# Recognition of a DUF3718 domain-containing protein by an antibody Fv

An arginine on a helix, within reach of both antibody chains, marked the binding site on this DUF3718 domain-containing protein from Alteromonadales. Around it lay acidic, polar and hydrophobic side chains.

Target sequence: MKKTLLSLSAFALVSISTFSANVAAEDDMSVRICEYTQIDDKSRLRSFLKDNNLKIRAVFDKIQCNGENILVFSATSKALNTGEFIIGQLPKSVVSDNLAAIKEKSPHLLLVAEERVK

Starting Fv: VH: QVQLQQSGPRLVRPSQTLSLTCAISGDSVSNKKAIWSWIRQSPSRGLEWLGRTTLFYQGRNDYAVSVKSRITVNPDTSRNQFTLQLNSVTPEDTALYYCARYSVSSYDSDSVDYYWGQGTLVTVSS VL: QSALTQPASVSGSPGQSITISCTGTSSEIENNDFVSWYQQHPDKAPKVLLYEVSKRPSGVSSRFSGSKSGNTASLTISGLQAEDQADYHCSSDTGSGRLVFGGGTKLTVL

The two are predicted to dock like this:
Amino acid sequence: MKKTLLSLSAFALVSISTFSANVAAEDDMSVRICEYTQIDDKSRLRSFLKDNNLKIRAVFDKIQCNGENILVFSATSKALNTGEFIIGQLPKSVVSDNLAAIKEKSPHLLLVAEERVK
Amino acid sequence: QVQLQQSGPRLVRPSQTLSLTCAISGDSVSNKKAIWSWIRQSPSRGLEWLGRTTLFYQGRNDYAVSVKSRITVNPDTSRNQFTLQLNSVTPEDTALYYCARYSVSSYDSDSVDYYWGQGTLVTVSS
Amino acid sequence: QSALTQPASVSGSPGQSITISCTGTSSEIENNDFVSWYQQHPDKAPKVLLYEVSKRPSGVSSRFSGSKSGNTASLTISGLQAEDQADYHCSSDTGSGRLVFGGGTKLTVL
């Protein structure tokens, strides 16, 4: 009985440590992109992408910000400058697929997105 | 226009906690487009960034390595202010403390506001 | 994280131009556009003079200009005036509002 309780505790602790380490390693670059998107700092976002040889189109499917893709996250954040930049960097079909989510979050970015997909 | 008004004690004994407050007018501490920070200045180290609020993305702390084991920066949305707590102070924490706001202006994109409070001189002495 | 390097003092006469240097690493200066300059008069808070290397906030005189080359950012004050006598600081934002400051430069107007 005592061995079974100790083994469950050790397994849970090891699992938590492994998960946290993997999340932190993948999060460093994506956290920075999400931060610059949220504060609406287009200059910092563009400079960070350039310095790391990244493009929005190339990273869009790999990055989530609080469970949202970066386009929807910009709308949630009411980040008009970074949101307009992201809309301009994505294929029209990707922007079109996100119109409903943008509508729920940001009237201004919806107008920009609708213009983009025409 | 945004204004930052600081308050707090001017004398703190060694080993105690230094607590300062920065009251905000003309903006909200909840504004996620702004970064709310503490900076200090001493003759020996000059200007030194200490840290920023946790309201920024994911609520992660971002503090200077030199103080990160002892510092907390907290927003207070009900009073529209943010605070600095620095635990276990020593005489080396004697400095002029500033709060500051960074924001990209949404109305004038040519403007970056790193606006500073008036400063609070804190002496750590027995 | 290391402090940026500035000269401790510079001096000039009224009407002259002077330049204050700010040197850091490639990640702090050469490959970083988020370099700022501040003017600080005695007993006053720092005031932003320049941001993003060379951009001037509204209300800052065009006598203040900025540039960078390699790992060095520069503040130039043209047409030096008595009220320019102050301390000058540079900073680099190394990520998400994490600032590194220079040691400061005392400008004396003779």
């Amino acid at each position: 009985m005592k061995k079974t309780l100790l083994s469950l505790s050790a397994f849970a602790l090891v699992s938590i440590s492994t998960f946290s380490a993997n999340v932190a390693a993948e999060d460093d670059m994506s956290v920075r992109i999400c931060e610059y998107t949220q504060i609406d700092d287009k200059s910092r976002l563009r400079s960070f992408l350039k310095d790391n040889n990244l493009k929005i189109r190339a990273v869009f499917d790999k990055i989530q910000c609080n469970g949202e893709n970066i386009l929807v996250f910009s709308a949630t954040s009411k980040a008009l400058n970074t949101g307009e930049f992201i809309i301009g960097q994505l294929p029209k079909s990707v922007v079109s697929d996100n119109l409903a989510a943008i509508k729920e979050k940001s009237p201004h970015l919806l107008l920009v997105a609708e213009e983009r997909v025409k | 226009q945004v204004q930052l008004q600081q308050s707090g004690p001017r004398l703190v004994r060694p080993s105690q906690t230094l607590s300062l407050t920065c009251a905000i007018s003309g903006d909200s501490v909840s504004n996620k487009k702004a970064i709310w920070s503490w900076i200090r200045q001493s003759p020996s180290r000059g200007l030194e960034w200490l840290g920023r609020t946790t309201l920024f993305y994911q609520g992660r702390n971002d503090y200077a390595v030199s103080v990160k084991s002892r510092i907390t920066v907290n927003p207070d949305t009900s009073r529209n202010q943010f605070t600095l707590q620095l635990n276990s102070v020593t005489p080396e924490d004697t400095a002029l403390y500033y709060c500051a706001r960074y924001s990209v202006s949404s109305y004038d994109s040519d403007s970056v506001d790193y606006y500073w409070g008036q400063g609070t001189l804190v002496t750590v002495s027995s | 994280q290391s402090a940026l390097t500035q000269p401790a003092s510079v001096s000039g006469s009224p009407g002259q131009s002077i330049t204050i240097s700010c040197t850091g690493t490639s990640s702090e200066i050469e490959n970083n556009d988020f370099v700022s300059w501040y003017q600080q008069h005695p007993d006053k808070a720092p005031k932003v003079l320049l941001y993003e290397v060379s951009k001037r906030p509204s209300g800052v005189s065009s006598r203040f200009s900025g540039s960078k080359s390699g790992n060095t950012a520069s503040l130039t004050i043209s047409g030096l005036q008595a009220e320019d006598q102050a301390d000058y600081h540079c900073s680099s934002d190394t990520g998400s509002g994490r600032l590194v400051f220079g040691g400061g430069t005392k400008l004396t107007v003779l």

All structures were computational predictions, and all outcomes were calculated from their interfaces rather than measured. Numbering runs sequentially along each chain, without an antibody numbering scheme, and binder residues are labelled heavy or light.

At the start, that arginine, target Arg44, formed a salt bridge with light Asp93 and a hydrogen bond with heavy Tyr102, and lay against light Phe34. Target Glu35 paired with heavy Arg52. Each mutant was made from the best design so far, called the template.

## 1. Heavy p.Thr54Ile

With heavy p.Thr54Ile in CDR-H2, interaction with the target was predicted to be favoured. The threonine had made no steady contact, whereas isoleucine packed against target Glu35 and Ile39, and heavy Phe56 gave up its packing on target Glu35. The larger, nonpolar side chain probably covered surface that threonine could not. This mutant became the template.

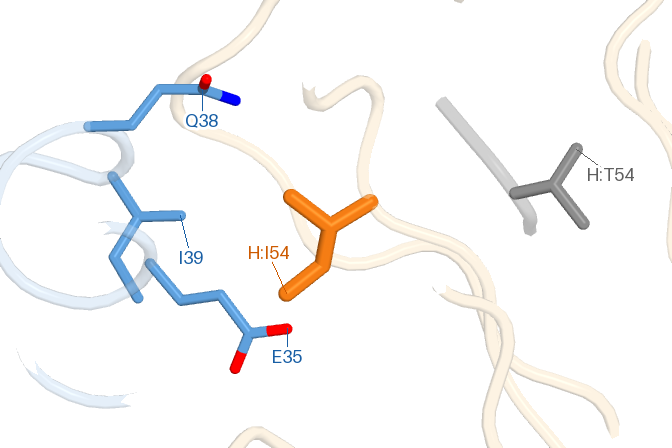
Heavy p.Thr54Ile, with the old binder overlaid on the new pose, showing the old side chain in gray, the new in orange and target Glu35, Gln38 and Ile39 in blue. Dashes in these pictures mark polar contacts in a single prediction; only those that persist from model to model count as bonds in the text.

## 2. Heavy p.Ser109Pro and light p.Glu52Asp

Heavy p.Ser109Pro in CDR-H3 and light p.Glu52Asp in CDR-L2 made the Fv bind better in the model. The serine had rested against target Asn81, which proline only grazed. The glutamate had merely brushed target Ser43, but the shorter aspartate formed a salt bridge with target Arg44.

Light Lys55 gained a hydrogen bond to target Ser43, light Phe34 exchanged target Ser43 for Tyr36, and heavy Ile54 left target Ile39. Light Asp33 came near the like charge of target Asp51. The new salt bridge was a plausible source of the gain, although neither mutation was tested alone. Both were carried forward.

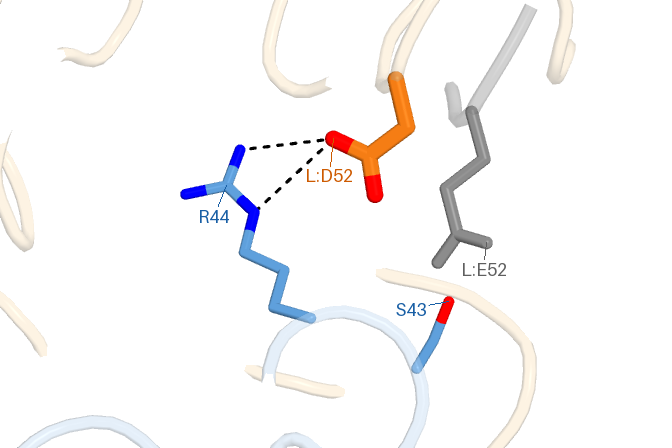
Light p.Glu52Asp beside target Ser43 and Arg44.

## 3. Heavy p.Gln58Gly

Applied to the template, heavy p.Gln58Gly in CDR-H2 was predicted to be about neutral for binding. Glutamine and glycine each only skimmed target Asn66, suggesting that the glutamine side chain contributed little. The template was kept.

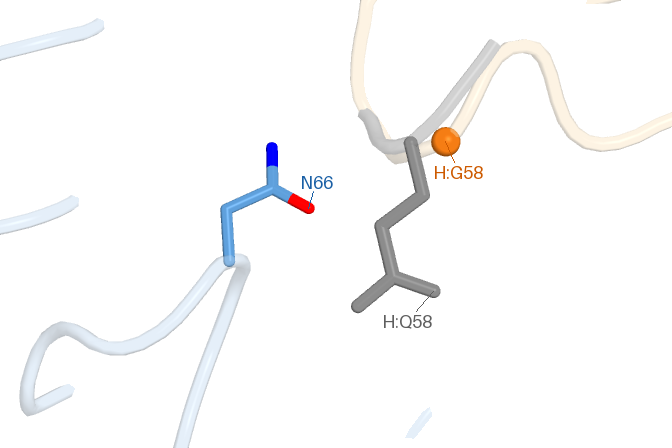
Heavy p.Gln58Gly beside target Asn66.

## 4. Heavy p.Gln58Pro and p.Val104Ser

With heavy p.Gln58Pro in CDR-H2 and heavy p.Val104Ser in CDR-H3, the predicted interaction was strongly disfavoured. Proline lost the faint contact with target Asn66, and serine replaced valine's packing on target Asp41 with a hydrogen bond. Heavy Leu55 took over from heavy Ile54 against target Glu35. Proline may have strained its loop, or the hydrogen bond may have been poor compensation for nonpolar packing. Neither mutation was retained.

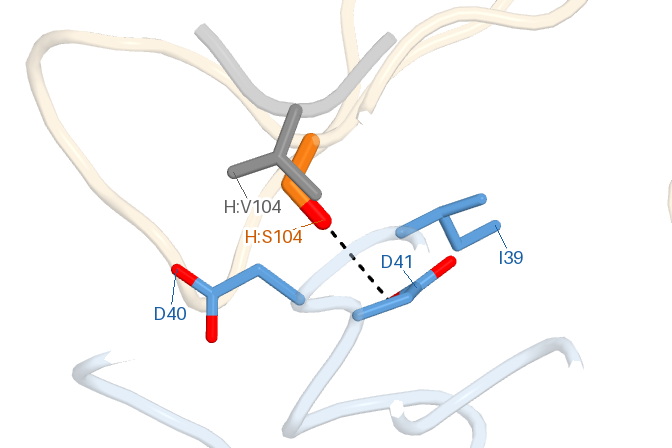
Heavy p.Val104Ser with target Ile39, Asp40 and Asp41.

## 5. Light p.Thr94Ala and p.Ser96Asp

Light p.Thr94Ala and p.Ser96Asp, both in CDR-L3, made computed binding far worse. Alanine lost the threonine's backbone hydrogen bond to target Arg32. Aspartate lost the serine's packing and hydrogen bond with target Glu35 and scarcely reached target Arg32.

Target Arg32 now paired with heavy Asp62 but also approached the positive heavy Arg52, and heavy Lys33 lost its salt bridge to target Asp40. Replacing a hydroxyl donor with an acid near a glutamate probably caused repulsion, though the alanine may also have mattered. The template stood.

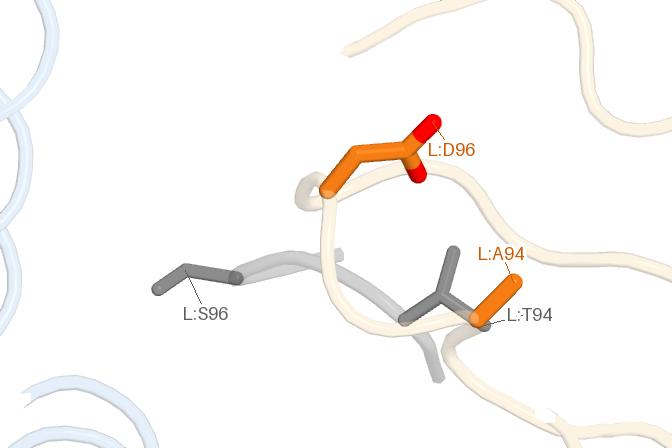
Light p.Ser96Asp and p.Thr94Ala, with the old binder overlaid on the new pose and no target residue near enough to draw.

## 6. Heavy p.Val104Leu and light p.Gly95Pro

Applied to the template, heavy p.Val104Leu in CDR-H3 and light p.Gly95Pro in CDR-L3 strongly disfavoured predicted binding. Leucine still lay against target Asp41, and proline packed against target Phe48, whereas glycine had only grazed target Arg32. Other contacts formed too, but heavy Lys32 lost its backbone hydrogen bond to target Gln38, and heavy Lys33 lost its packing and salt bridge with target Asp40. Added bulk or stiffness may have loosened the hold of CDR-H1. The pair was discarded.

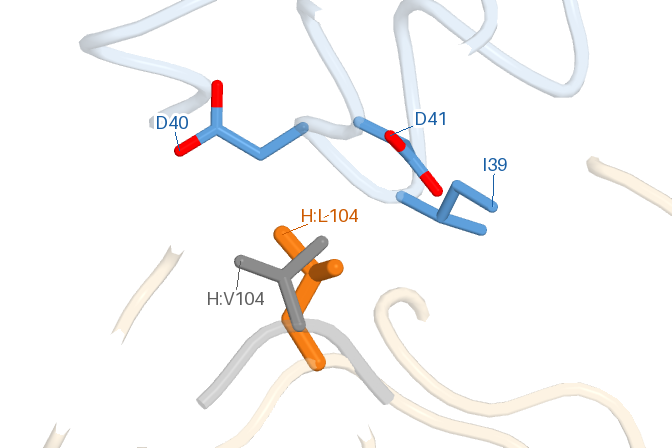
Heavy p.Val104Leu with target Ile39, Asp40 and Asp41.

## 7. Light p.Asp33Thr

With light p.Asp33Thr in CDR-L1, the modelled interaction was essentially unaffected. Threonine removed the like-charge encounter with target Asp51, hydrogen-bonded to it through side chain and backbone, and packed against target Ser47. Losses elsewhere may have offset this better local chemistry: heavy Lys33, Ile54 and Leu55 lost interactions with target Asp40, Glu35 and Gln38, respectively. The template was unchanged.

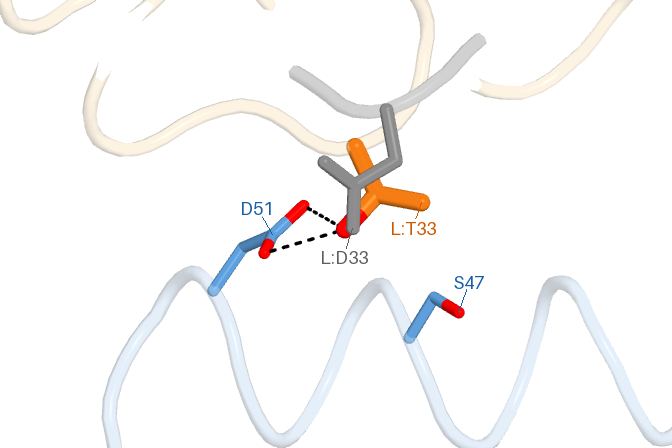
Light p.Asp33Thr with target Ser47 and Asp51.

## 8. Heavy p.Gln58Glu

Heavy p.Gln58Glu in CDR-H2 was predicted to make the Fv bind worse. A glancing contact with target Asn66 became a backbone hydrogen bond, but heavy Ile54 came away from target Glu35. Since glycine had been tolerated here, the added negative charge was a possible cause, though the contacts did not clearly explain the result. The mutation was dropped.

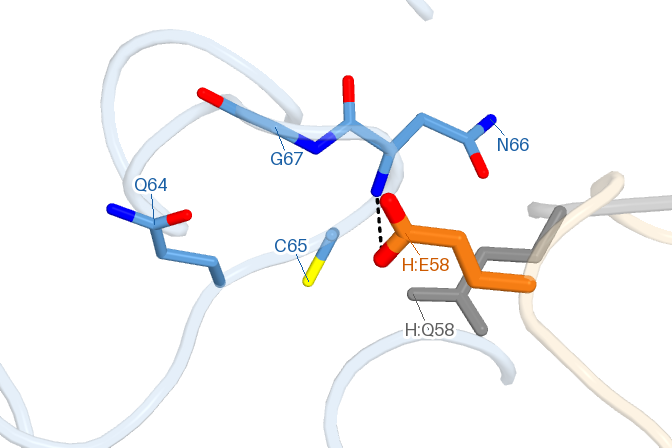
Heavy p.Gln58Glu, with the old binder overlaid on the new pose, beside target Gln64, Cys65, Asn66 and Gly67.

## 9. Heavy p.Arg60Asn and light p.Asp33Thr

Applied to the template, heavy p.Arg60Asn in CDR-H2 and light p.Asp33Thr in CDR-L1 favoured predicted binding. The arginine had leaned on target Val31, while asparagine made no lasting contact. Threonine again replaced the repulsion at target Asp51 with hydrogen bonds and packed against target Ser47, and heavy Lys33 again lost its salt bridge.

Because the threonine alone had been neutral, the comparison pointed to heavy p.Arg60Asn, at least in its company. Removing a positive charge from the neighbourhood of target Arg32 may have helped, but no contact established this. Both mutations entered the template.

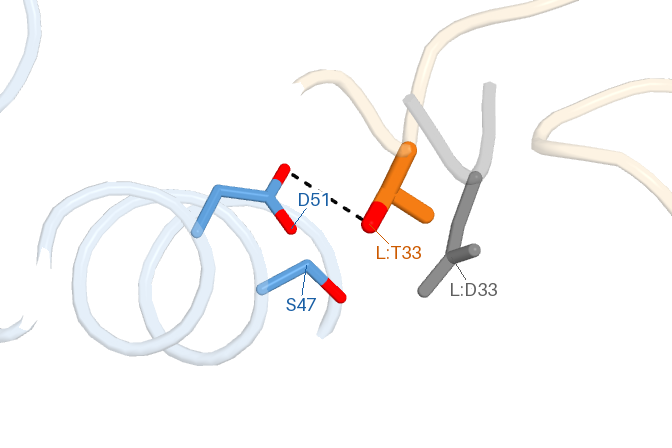
Light p.Asp33Thr in the double mutant, with target Ser47 and Asp51.

## 10. Heavy p.Lys33Tyr and p.Pro109His

With heavy p.Lys33Tyr in CDR-H1 and heavy p.Pro109His in CDR-H3, the computed interaction was strongly disfavoured. Tyrosine kept lysine's contacts with target Ile39, Asp40 and Lys78 and added a hydrogen bond to the backbone of target Ser77. Histidine hardly met target Asn81, against which proline had packed in this template, and light Asp52 lost its packing on target Arg44. Either the looser packing or the loss of positive charge near target Asp40 could have been responsible. Neither mutation was kept.

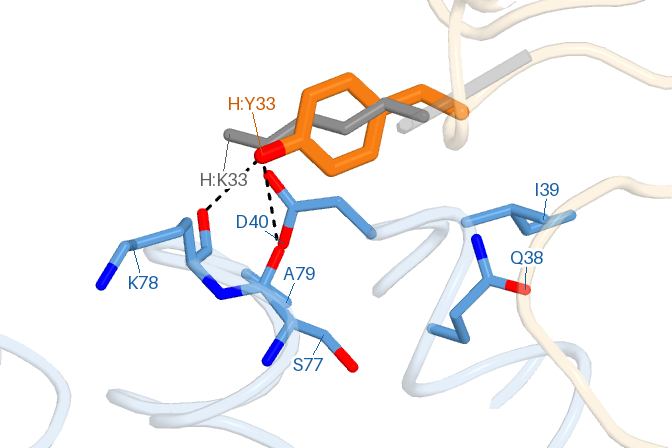
Heavy p.Lys33Tyr with target Gln38, Ile39, Asp40, Ser77, Lys78 and Ala79.

## 11. Light p.Asp93Leu

Light p.Asp93Leu in CDR-L3 made the Fv bind far worse in the model. The salt bridge to target Arg44 vanished, and leucine settled against target Arg32. The pose shifted, and heavy Ile54, Leu55 and Gln58 lost interactions with target Glu35, Gln38 and Asn66, respectively. Leucine resembles aspartate in shape but has no charge, so the ion pair probably helped to position the whole Fv. The template was retained.

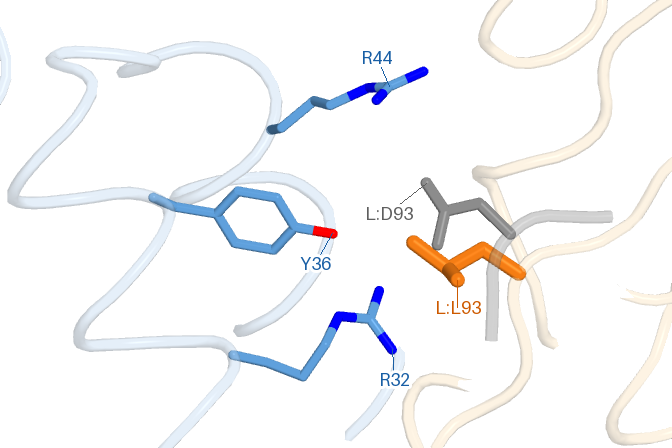
Light p.Asp93Leu with target Arg32, Tyr36 and Arg44.

## 12. Light p.Phe34Tyr and p.Asp93Ser

Applied to the template, light p.Phe34Tyr in CDR-L1 and light p.Asp93Ser in CDR-L3 strongly disfavoured predicted binding. Phenylalanine had nestled among target Tyr36, Arg44, Ser47 and Phe48, whereas tyrosine met only target Arg32 and Arg44. Serine lost the salt bridge and just brushed target Arg32. The pose moved, and heavy Tyr102 released target Arg44. The missing carboxylate may have been enough to explain this, leaving the tyrosine's own effect unknown. Both mutations were rejected.

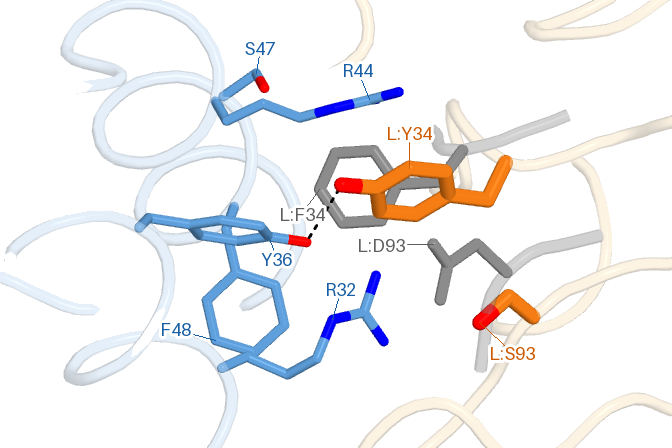
Light p.Phe34Tyr and p.Asp93Ser with target Arg32, Tyr36, Arg44, Ser47 and Phe48.

## 13. Heavy p.Val104Ile and light p.Thr33Asp

With heavy p.Val104Ile in CDR-H3 and the reversion light p.Thr33Asp in CDR-L1, the predicted interaction was strongly disfavoured. Isoleucine kept target Asp41 and also reached target Ile39, while aspartate traded threonine's contacts for a like charge near target Asp51. The pose shifted, costing light Phe34 its packing on target Phe48, light Asp52 its packing on target Arg44, and light Lys55 its hydrogen bond to target Ser43. Extra bulk, renewed repulsion or both may have displaced the light chain. The template stood.

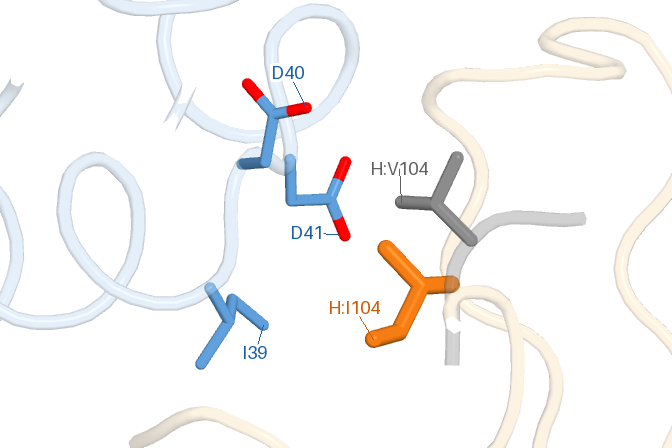
Heavy p.Val104Ile with target Ile39, Asp40 and Asp41.

## 14. Light p.Phe34Met

Light p.Phe34Met in CDR-L1 made computed binding far worse. Methionine kept target Tyr36 and Arg44 but lost target Ser47 and Phe48, and light Lys55 no longer hydrogen-bonded to target Ser43. A flexible hydrophobic chain apparently could not replace the broad, flat ring. The mutation was not adopted.

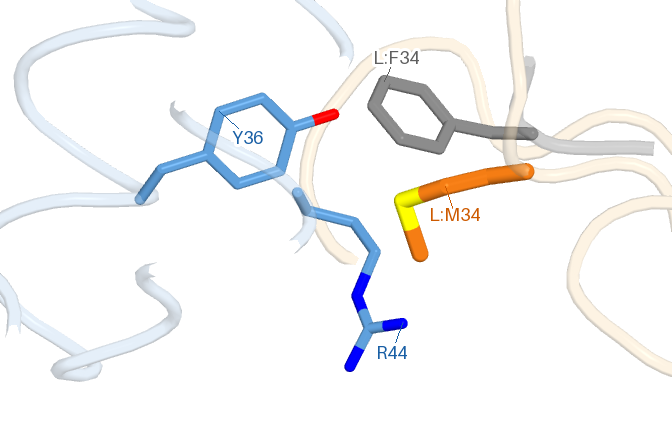
Light p.Phe34Met, with the old binder overlaid on the new pose, beside target Tyr36 and Arg44.

## The resulting Fv and the preferences of the site

Mutant 9 was the best design overall, carrying heavy p.Thr54Ile, p.Arg60Asn and p.Ser109Pro with light p.Asp33Thr and p.Glu52Asp. It was predicted to bind far better than the starting Fv, and its interface was modelled with confidence.

Final Fv: VH: QVQLQQSGPRLVRPSQTLSLTCAISGDSVSNKKAIWSWIRQSPSRGLEWLGRTILFYQGNNDYAVSVKSRITVNPDTSRNQFTLQLNSVTPEDTALYYCARYSVSSYDPDSVDYYWGQGTLVTVSS VL: QSALTQPASVSGSPGQSITISCTGTSSEIENNTFVSWYQQHPDKAPKVLLYDVSKRPSGVSSRFSGSKSGNTASLTISGLQAEDQADYHCSSDTGSGRLVFGGGTKLTVL

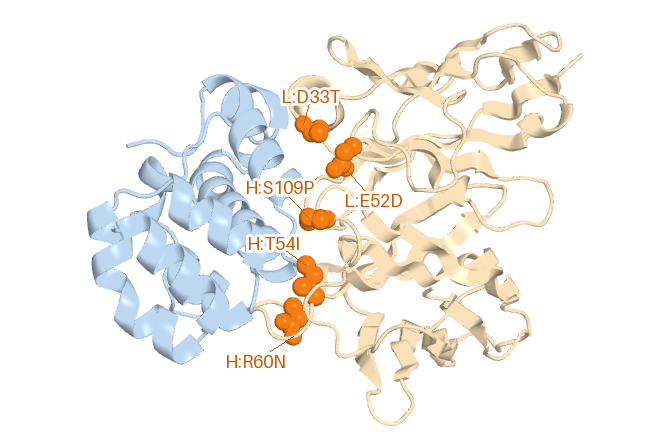
The final complex, with the target in pale blue, the Fv in pale orange and side chains differing from the start as orange spheres.

The predictions favoured a binder that enclosed target Arg44 with acids and aromatic rings. Single mutations supported a carboxylate at light 93 and a phenyl ring at light 34, and light Asp52 and heavy Tyr102 completed the enclosure. At target Glu35, they favoured nonpolar packing from heavy Ile54, alongside the charge of heavy Arg52 and the hydroxyl of light Ser96. Neutral polar residues at heavy 60 and light 33 were favoured in combination.

The predictions argued against removing the acid at light 93, replacing the ring at light 34 with a flexible chain, or placing an acid at heavy 58. Less certainly, because the evidence came from double mutants, they favoured keeping a compact valine at heavy 104 and a lysine at heavy 33, and avoiding an acid at light 96 or proline at heavy 58 or light 95. New local contacts often brought no predicted gain when established ones were lost elsewhere.